Reading a minibinder interface one mutation at a time

How does a small helical protein grip a site made mostly of loops and rich in arginine? Such a surface offers positive charges, flat guanidinium groups and backbone atoms able to hydrogen-bond, but each polar contact has to repay the cost of displacing water. The target here is an ASCH domain-containing protein from Actinomycetes, and the binder has 77 residues.

Target sequence: MQASLFDGDDTLDAEPVLMALHEEYYQLIWQGLKRHEFRRRFLSGRATTWYVYLNAPVSRLGAVIDLGPAVVDTPEVVAAIAEQARPGNGASVLEYVRDLEQAYAIPILRVREYAGVSAEELRAELGAWHPPQGYLRLRNPANLDLLRICEKVTSGAPLREMSIQHP

Starting binder: GVTEEELRKAFEAIKKQQNGELQDQIVDLAKKGMSDEALLRLMLRVAALPGDKFKDEGEYFKRVEEIVKEVEKEVAQ

Predicted starting complex, target first:
Amino acid sequence: MQASLFDGDDTLDAEPVLMALHEEYYQLIWQGLKRHEFRRRFLSGRATTWYVYLNAPVSRLGAVIDLGPAVVDTPEVVAAIAEQARPGNGASVLEYVRDLEQAYAIPILRVREYAGVSAEELRAELGAWHPPQGYLRLRNPANLDLLRICEKVTSGAPLREMSIQHP
Amino acid sequence: GVTEEELRKAFEAIKKQQNGELQDQIVDLAKKGMSDEALLRLMLRVAALPGDKFKDEGEYFKRVEEIVKEVEKEVAQ
Repeated sequence: MQASLFDGDDTLDAEPVLMALHEEYYQLIWQGLKRHEFRRRFLSGRATTWYVYLNAPVSRLGAVIDLGPAVVDTPEVVAAIAEQARPGNGASVLEYVRDLEQAYAIPILRVREYAGVSAEELRAELGAWHPPQGYLRLRNPANLDLLRICEKVTSGAPLREMSIQHP
Repeated sequence: GVTEEELRKAFEAIKKQQNGELQDQIVDLAKKGMSDEALLRLMLRVAALPGDKFKDEGEYFKRVEEIVKEVEKEVAQ
């Protein structure tokens, strides 16, 4: 009976989230130099659909990334994954997560780019908008209008698409 | 002492920011045994943060972690 205030419905389908991403890191995905997303905290045990808000100066909801289940391990193991994809990235990731017992290496499986919608269009549709700090869970009732926008702008054929294989 | 209604009201203020990661962090702290007083102080201060004024999420969550440490110290005194 405890923790009923915090109960959620965990399904087997991918969890839709929205997170920001800087353009330079977004471009590393297309270059094959970013194969995981690294985070201090994330969902575990399931795949996620990442609706990407590209930060200023782009300022657009403009991509969707299919994320596999996170690898949850020590900072050192997570940093080693980062080093394998891009030399020198292991040190950067380690600095970011070294104080944690566990960190998250989240495999990027597929990226699709769309024309999307600008921050101005989001503001008009939602009444208010600013880039998120962290991940938004789009099935949260407070985010259902945002989820509908994400689904609408990604409903057609992407402008470009790439799949990433993981061993 | 701190009531369930006070905690619920403070968490509703957090939900208005629509930040799932922040919400998940607060839930984890509660599950790991943060006291009701510390949780209330944390939620009220974090709800007052001007989220759109932070350079990026790293600076935002660094500030959140500083507040966690502050409220734990205050309550321990």

None of these binders has been made or assayed, so all structures and outcomes are computed. Each variant mutates the parent sequence, meaning the best binder so far, and is compared with it.

1. Tyr60, in the binder's fourth helix, packs against the target's Gln133. What does Tyr60Leu do to the predicted strength of the complex? Result: it weakens it greatly, and the parent stays. No reliable binding pose emerges, so the explanation is tentative, but leucine may lack the reach and flat face needed to cover the glutamine.

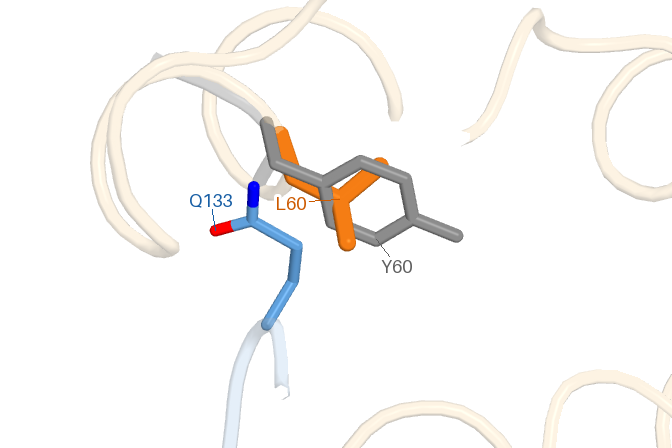
Tyr60Leu, overlaid on the parent's pose near Gln133, with the old side chain gray, the new one orange and target residues blue. In every panel, a dashed line is a polar contact in that particular model; the text follows the consensus of the predictions, so the two can differ.

2. Gly51, in a binder loop, hydrogen-bonds through its backbone to the target's Gln133. Does Gly51Ser reduce the binder's predicted affinity? Result: no, it raises it, and Ser51 joins the parent sequence. Serine makes the same backbone bond, so the contacts do not explain the gain. It may steady the loop, being less flexible than glycine.

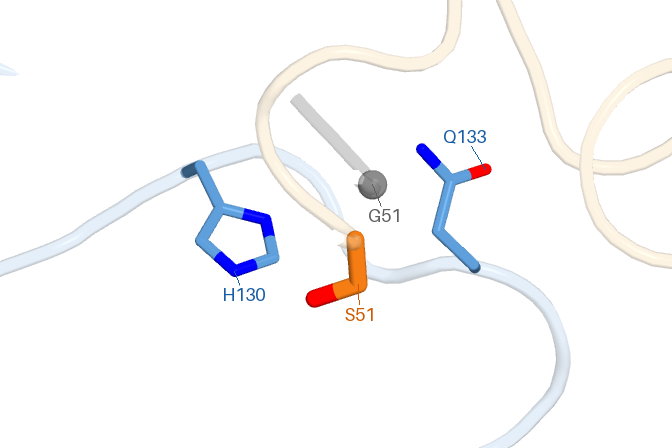
Gly51Ser beside the target's His130 and Gln133.

3. Gln25, in the binder's second helix, lies against the target's Arg41. Does Gln25Tyr reduce predicted binding? Result: no, it increases it, and Tyr25 is kept. Tyrosine also packs on Arg41, which gains a salt bridge from binder Glu21 and a contact with binder Phe61. Binder Asp56 picks up a hydrogen bond to target His22, while binder Gln18 lets go of target Asn143. An aromatic face suits a guanidinium group and may hold the arginine in place for its other partners.

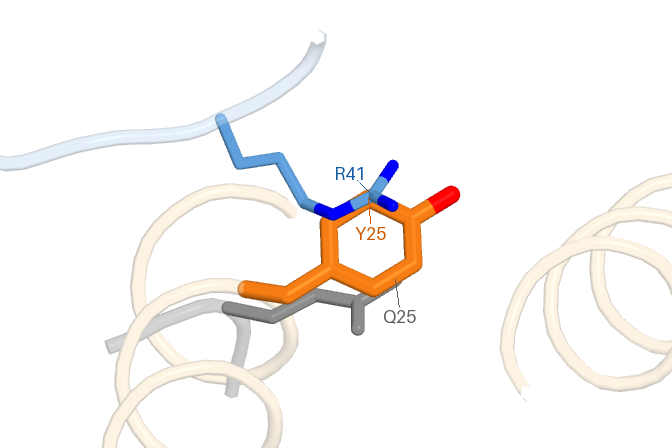
Gln25Tyr next to the target's Arg41.

4. Glu57, in the binder's fourth helix, forms a salt bridge with the target's Arg39 and both packs against and hydrogen-bonds to its Gln133 and Gly134. Say we engineer in Glu57Gly: gain, loss, or no real change in predicted binding? Result: no real change, and the parent stays. Gly57 retains only the backbone bond to Gln133, and binder Gln18 and Asn19 lose contacts too. The glutamate's interactions may barely repay the cost of shedding water.

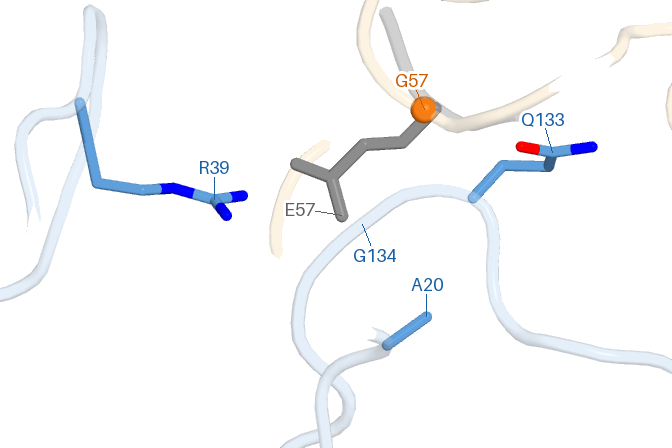
Glu57Gly with the target's Arg39, Gln133 and Gly134.

5. Gly20, in the binder's second helix, makes a backbone-to-backbone hydrogen bond with the target's Tyr135. Is the Gly20Ser variant predicted to bind less or more avidly than the parent? Result: more avidly, so Ser20 is carried forward. Serine preserves that bond, packs along target Tyr135, Leu136 and Arg137, and hydrogen-bonds to target Asn140 and the Arg137 backbone. Its small polar side chain appears to fill space that glycine leaves empty.

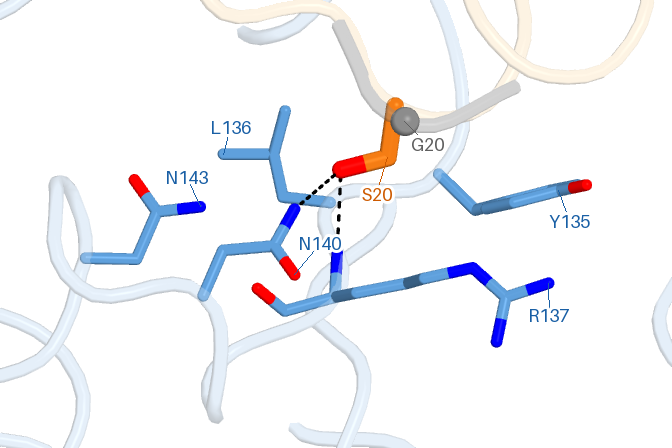
Gly20Ser alongside the target's Tyr135, Leu136, Arg137 and Asn140.

6. Glu21, next along that helix, forms salt bridges with the target's Arg39 and Arg41, packs on its Arg41, Gly134 and Tyr135, and hydrogen-bonds to the Tyr135 backbone. What does Glu21Leu do to the modelled strength of the complex? Result: it weakens it sharply, and Glu21 stays. Leucine keeps the packing and the backbone-to-backbone bond, but loses both salt bridges and the side-chain hydrogen bond. Binder Ser20 and Asp56 also lose contacts. Bulk apparently cannot replace the carboxylate.

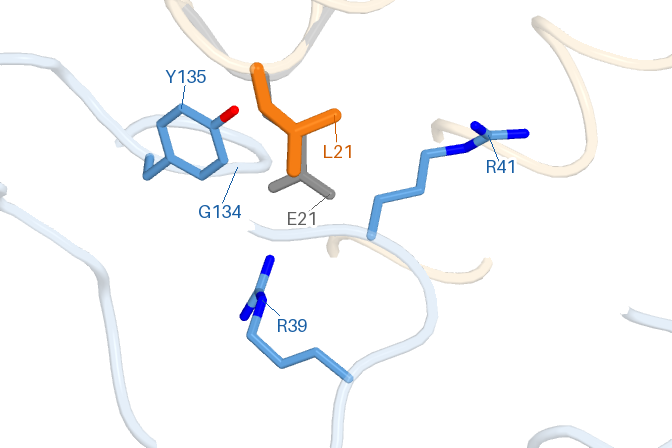
Glu21Leu among the target's Arg39, Arg41, Gly134 and Tyr135.

7. The binder's Ser20 nestles against target residues Tyr135 to Arg137 and hydrogen-bonds to target Asn140. Does Ser20Gln reduce the predicted affinity? Result: yes, by a wide margin, so serine remains. Glutamine retains most of the contacts, but the bond to the Arg137 backbone goes, and binder Glu21 stops packing on target Arg41. The longer side chain probably fits this close approach poorly.

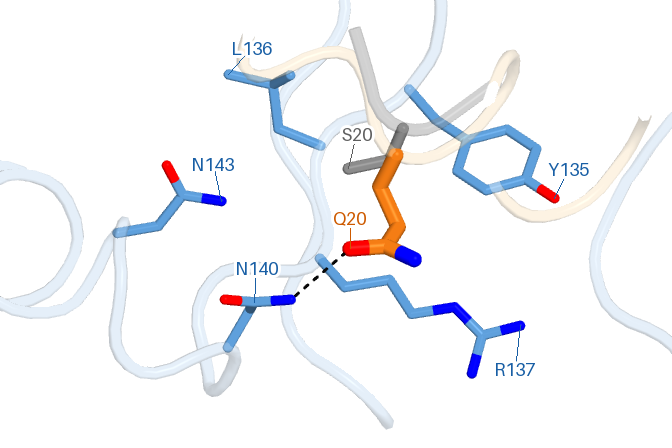
Ser20Gln with the target's Tyr135, Leu136, Arg137 and Asn140.

8. Phe54, in a binder loop, hydrogen-bonds to the target's Gln133 through its backbone. Does Phe54Val reduce computed binding? Result: yes, it reduces it, and the parent stands. Valine only grazes Gln133, binder Ser51 loses its own bond to that residue, and binder Asp56 parts from target His22. The ring may support the loop shape that presents these groups.

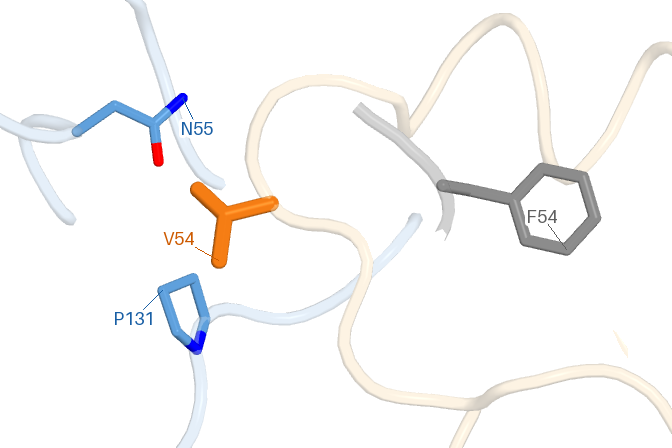
Phe54Val near the target's Asn55 and Pro131, with the parent overlaid on the variant's pose.

9. Return to the binder's Glu21, which bridges the target's Arg39 and Arg41. With Glu21Asn, should we expect a gain, a loss, or no real change in binding? Result: a large predicted loss, and the mutation is dropped. Asparagine holds on to target Tyr135 but makes neither salt bridge. The binder shifts, losing several hydrogen bonds and bringing its Lys62 close to the like-charged target Arg40. A short, neutral polar group seems no substitute for glutamate.

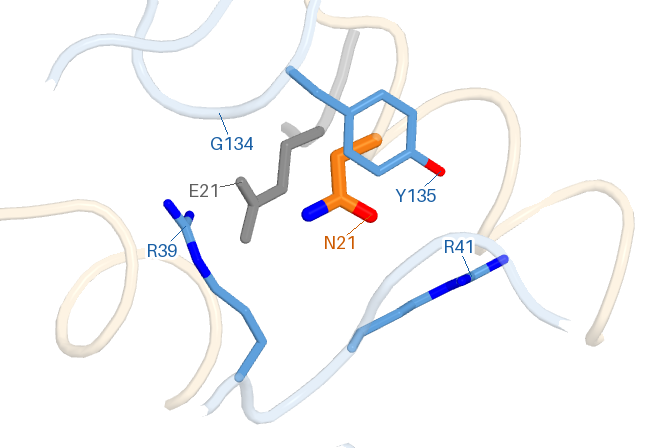
Glu21Asn with the target's Arg39, Arg41, Gly134 and Tyr135.

10. Phe61, in the binder's fourth helix, rests on the target's Arg41. Is the Phe61Arg variant expected to bind less or more avidly than the parent? Result: far less avidly, so Phe61 is retained. The new arginine packs on target Arg40 and hydrogen-bonds to target Tyr96, but it sits close to the positive charges of target Arg39 and Arg41. Repulsion, together with the missing ring, probably outweighs the new contacts.

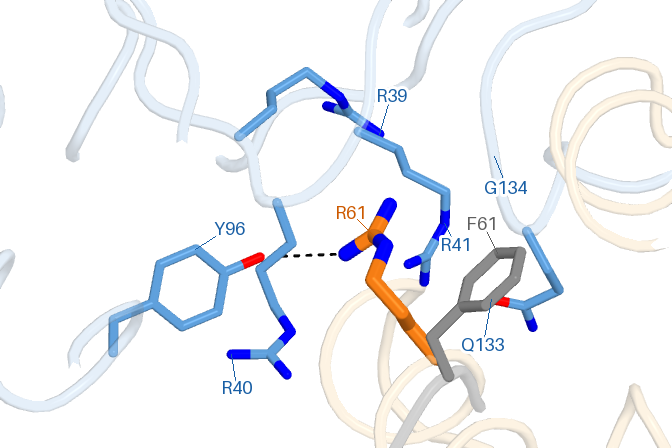
Phe61Arg amid the target's Arg39, Arg40, Arg41 and Tyr96.

11. Asp24, in the binder's second helix, forms a salt bridge with the target's Arg137, and touches and hydrogen-bonds to its Tyr135. What does Asp24Phe do to the predicted strength of the complex? Result: it weakens it severely, and the parent is unchanged. The variant has no dependable pose to inspect. A plausible reason is that phenylalanine can make neither polar interaction.

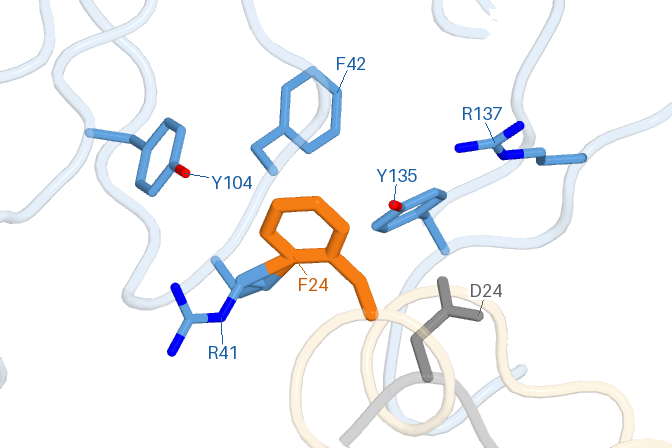
Asp24Phe with the target's Arg41, Tyr135 and Arg137.

12. The binder's Tyr25 lies on the target's Arg41. Does Tyr25Leu reduce the modelled affinity? Result: yes, it reduces it, and tyrosine stays. Leucine still touches Arg41, though binder Glu57 loses its contacts with target Gly134. Since tyrosine outperforms both glutamine and leucine, the aromatic ring likely offers something that simple contact does not.

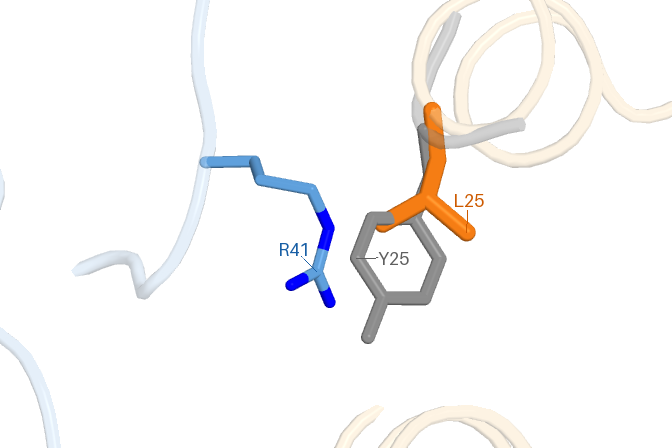
Tyr25Leu against the target's Arg41.

13. Consider again the binder's Phe54, whose backbone bonds to the target's Gln133. Does Phe54Arg reduce predicted binding? Result: yes, and the mutation is not kept. Arginine finds no lasting partner on the target, binder Glu57 loses its backbone bond to Gln133, and binder Asp56 leaves target His22. As with valine, the losses extend to neighbors, which suggests that phenylalanine organizes the loop.

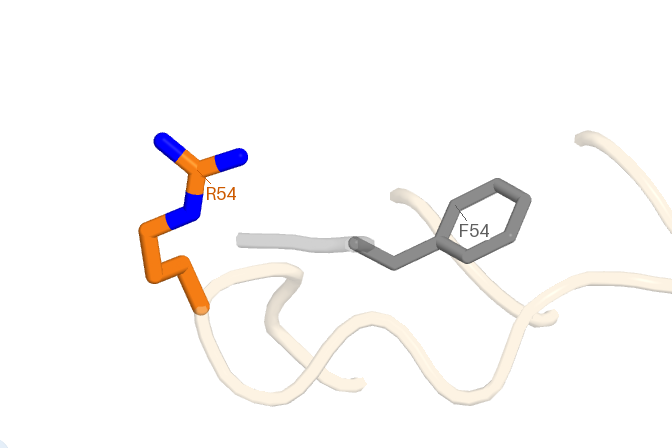
Phe54Arg, with the parent overlaid on the variant's pose and no target residue near enough to show.

14. The binder's Asp24 engages the target's Tyr135 and Arg137. Say we introduce Asp24Leu: gain, loss, or no real change in predicted binding? Result: a heavy loss, so Asp24 remains. Again the pose is too uncertain to read. Two hydrophobic side chains of different size fare badly here, pointing to the missing carboxylate as the likely cause.

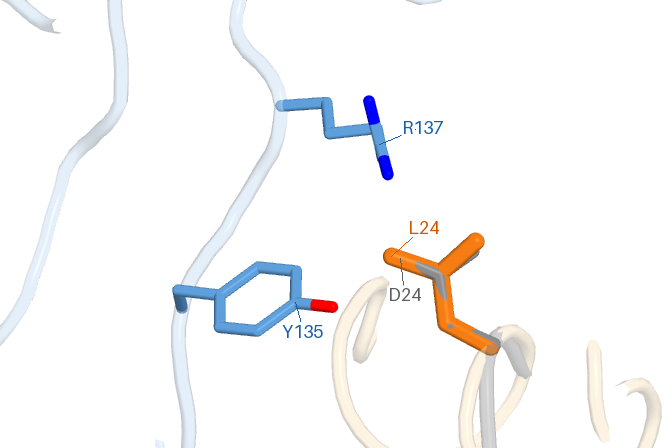
Asp24Leu, overlaid on the parent's pose beside the target's Tyr135 and Arg137.

15. Tyr60 still packs on the target's Gln133, but the parent now carries Gly20Ser/Gln25Tyr/Gly51Ser. In this background, is Tyr60Leu predicted to bind less or more avidly than the parent? Result: much less avidly, and Tyr60 stays. Leucine makes no stable target contact, and the binder moves. Its Asn19, Ser20 and Glu21 lose contacts with target Gln133, Tyr135 and Gly134, respectively, so the tyrosine may help seat the whole binder on that loop.

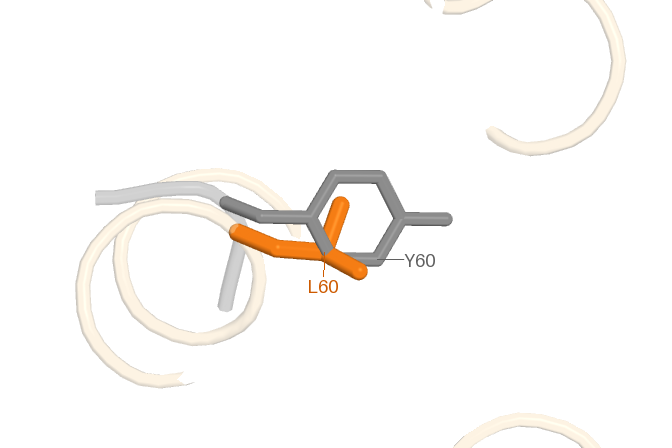
Tyr60Leu, with the parent overlaid on the variant's pose and no target residue within drawing range.

16. Arg8, in the binder's first helix, has no consistent contact with the target. What does Arg8Lys do to the computed strength of the complex? Result: nothing notable, and the parent is retained. Lysine makes no regular contact either, and conserving a charge outside the interface probably disturbs little.

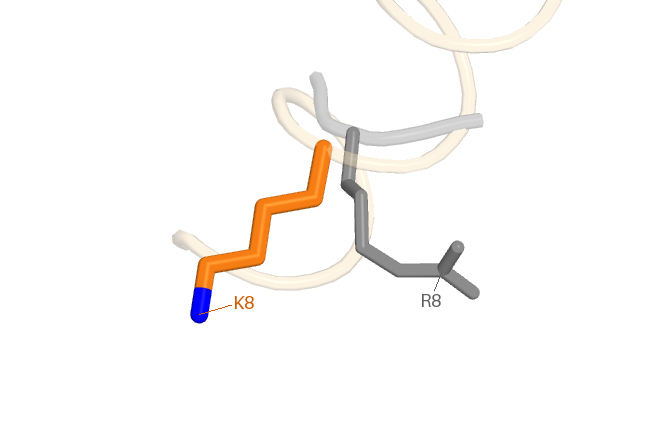
Arg8Lys, with no target residue close enough to appear.

17. The binder's Glu21 pairs with the target's Arg39 and Arg41. Does Glu21Arg reduce the predicted affinity? Result: yes, drastically, and glutamate stays. No trustworthy pose is found, but reversing the charge would be expected to turn attraction into repulsion. Leucine, asparagine and arginine all lack the negative charge that this position seems to need.

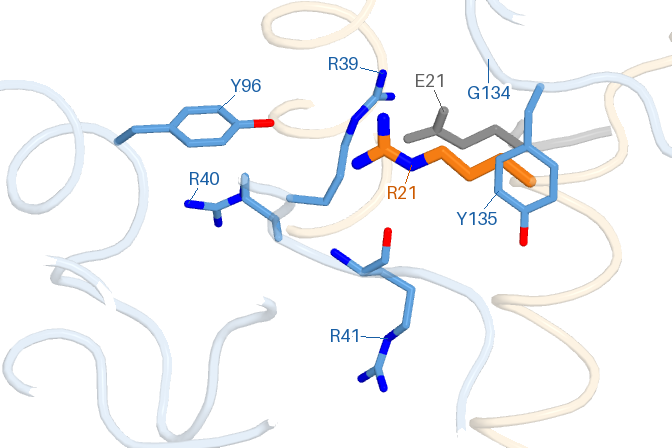
Glu21Arg near the target's Arg39, Arg40, Arg41 and Tyr135.

18. The binder's Phe61 packs against the target's Arg41. Does Phe61Leu reduce predicted binding? Result: yes, though less severely than arginine does, and the parent stands. Leucine scarcely reaches Arg41, binder Glu21 stops packing on it, and binder Lys62 comes close to target Arg40. Leucine adds no charge, so this loss suggests that the ring itself is useful.

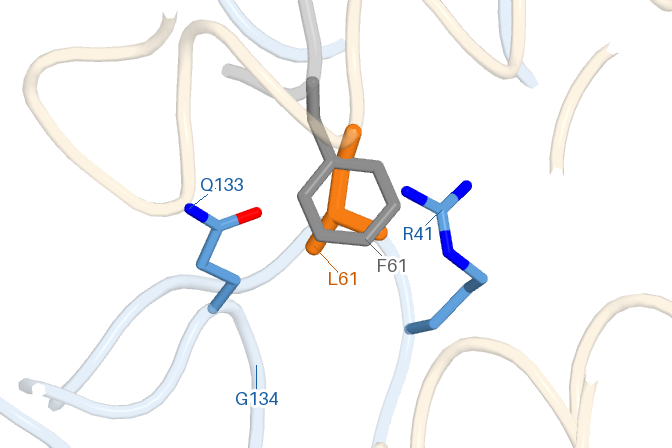
Phe61Leu with the target's Arg41, Gln133 and Gly134.

The best design overall is Gly20Ser/Gln25Tyr/Gly51Ser. It is predicted to bind far better than the starting binder, with a confidently modelled interface.

Final binder: GVTEEELRKAFEAIKKQQNSELQDYIVDLAKKGMSDEALLRLMLRVAALPSDKFKDEGEYFKRVEEIVKEVEKEVAQ

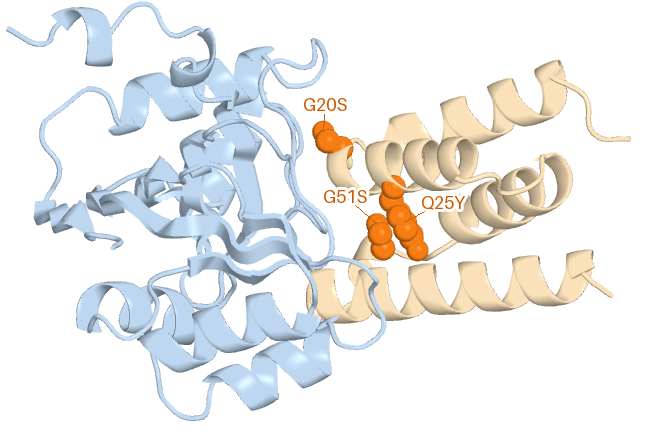
The final complex, with the target pale blue, the binder pale orange and the mutated side chains as orange spheres.

What, then, does this target want? The predictions favor carboxylates at two binder positions: Glu21, facing target Arg39 and Arg41, and Asp24, facing target Tyr135 and Arg137. They favor aromatic rings at binder positions 25 and 61 against target Arg41, at 60 against target Gln133, and at 54, apparently to shape the binder's loop. Small, polar serine is preferred at binder position 20, along the target's loop, and it outperforms glycine at 51. Not every salt bridge is needed, since binder Glu57 can give way to glycine with little predicted effect.

The predictions argue against removing either key carboxylate, trading the rings for aliphatic side chains, putting a long side chain at position 20, or pointing positive charge toward the target's arginines.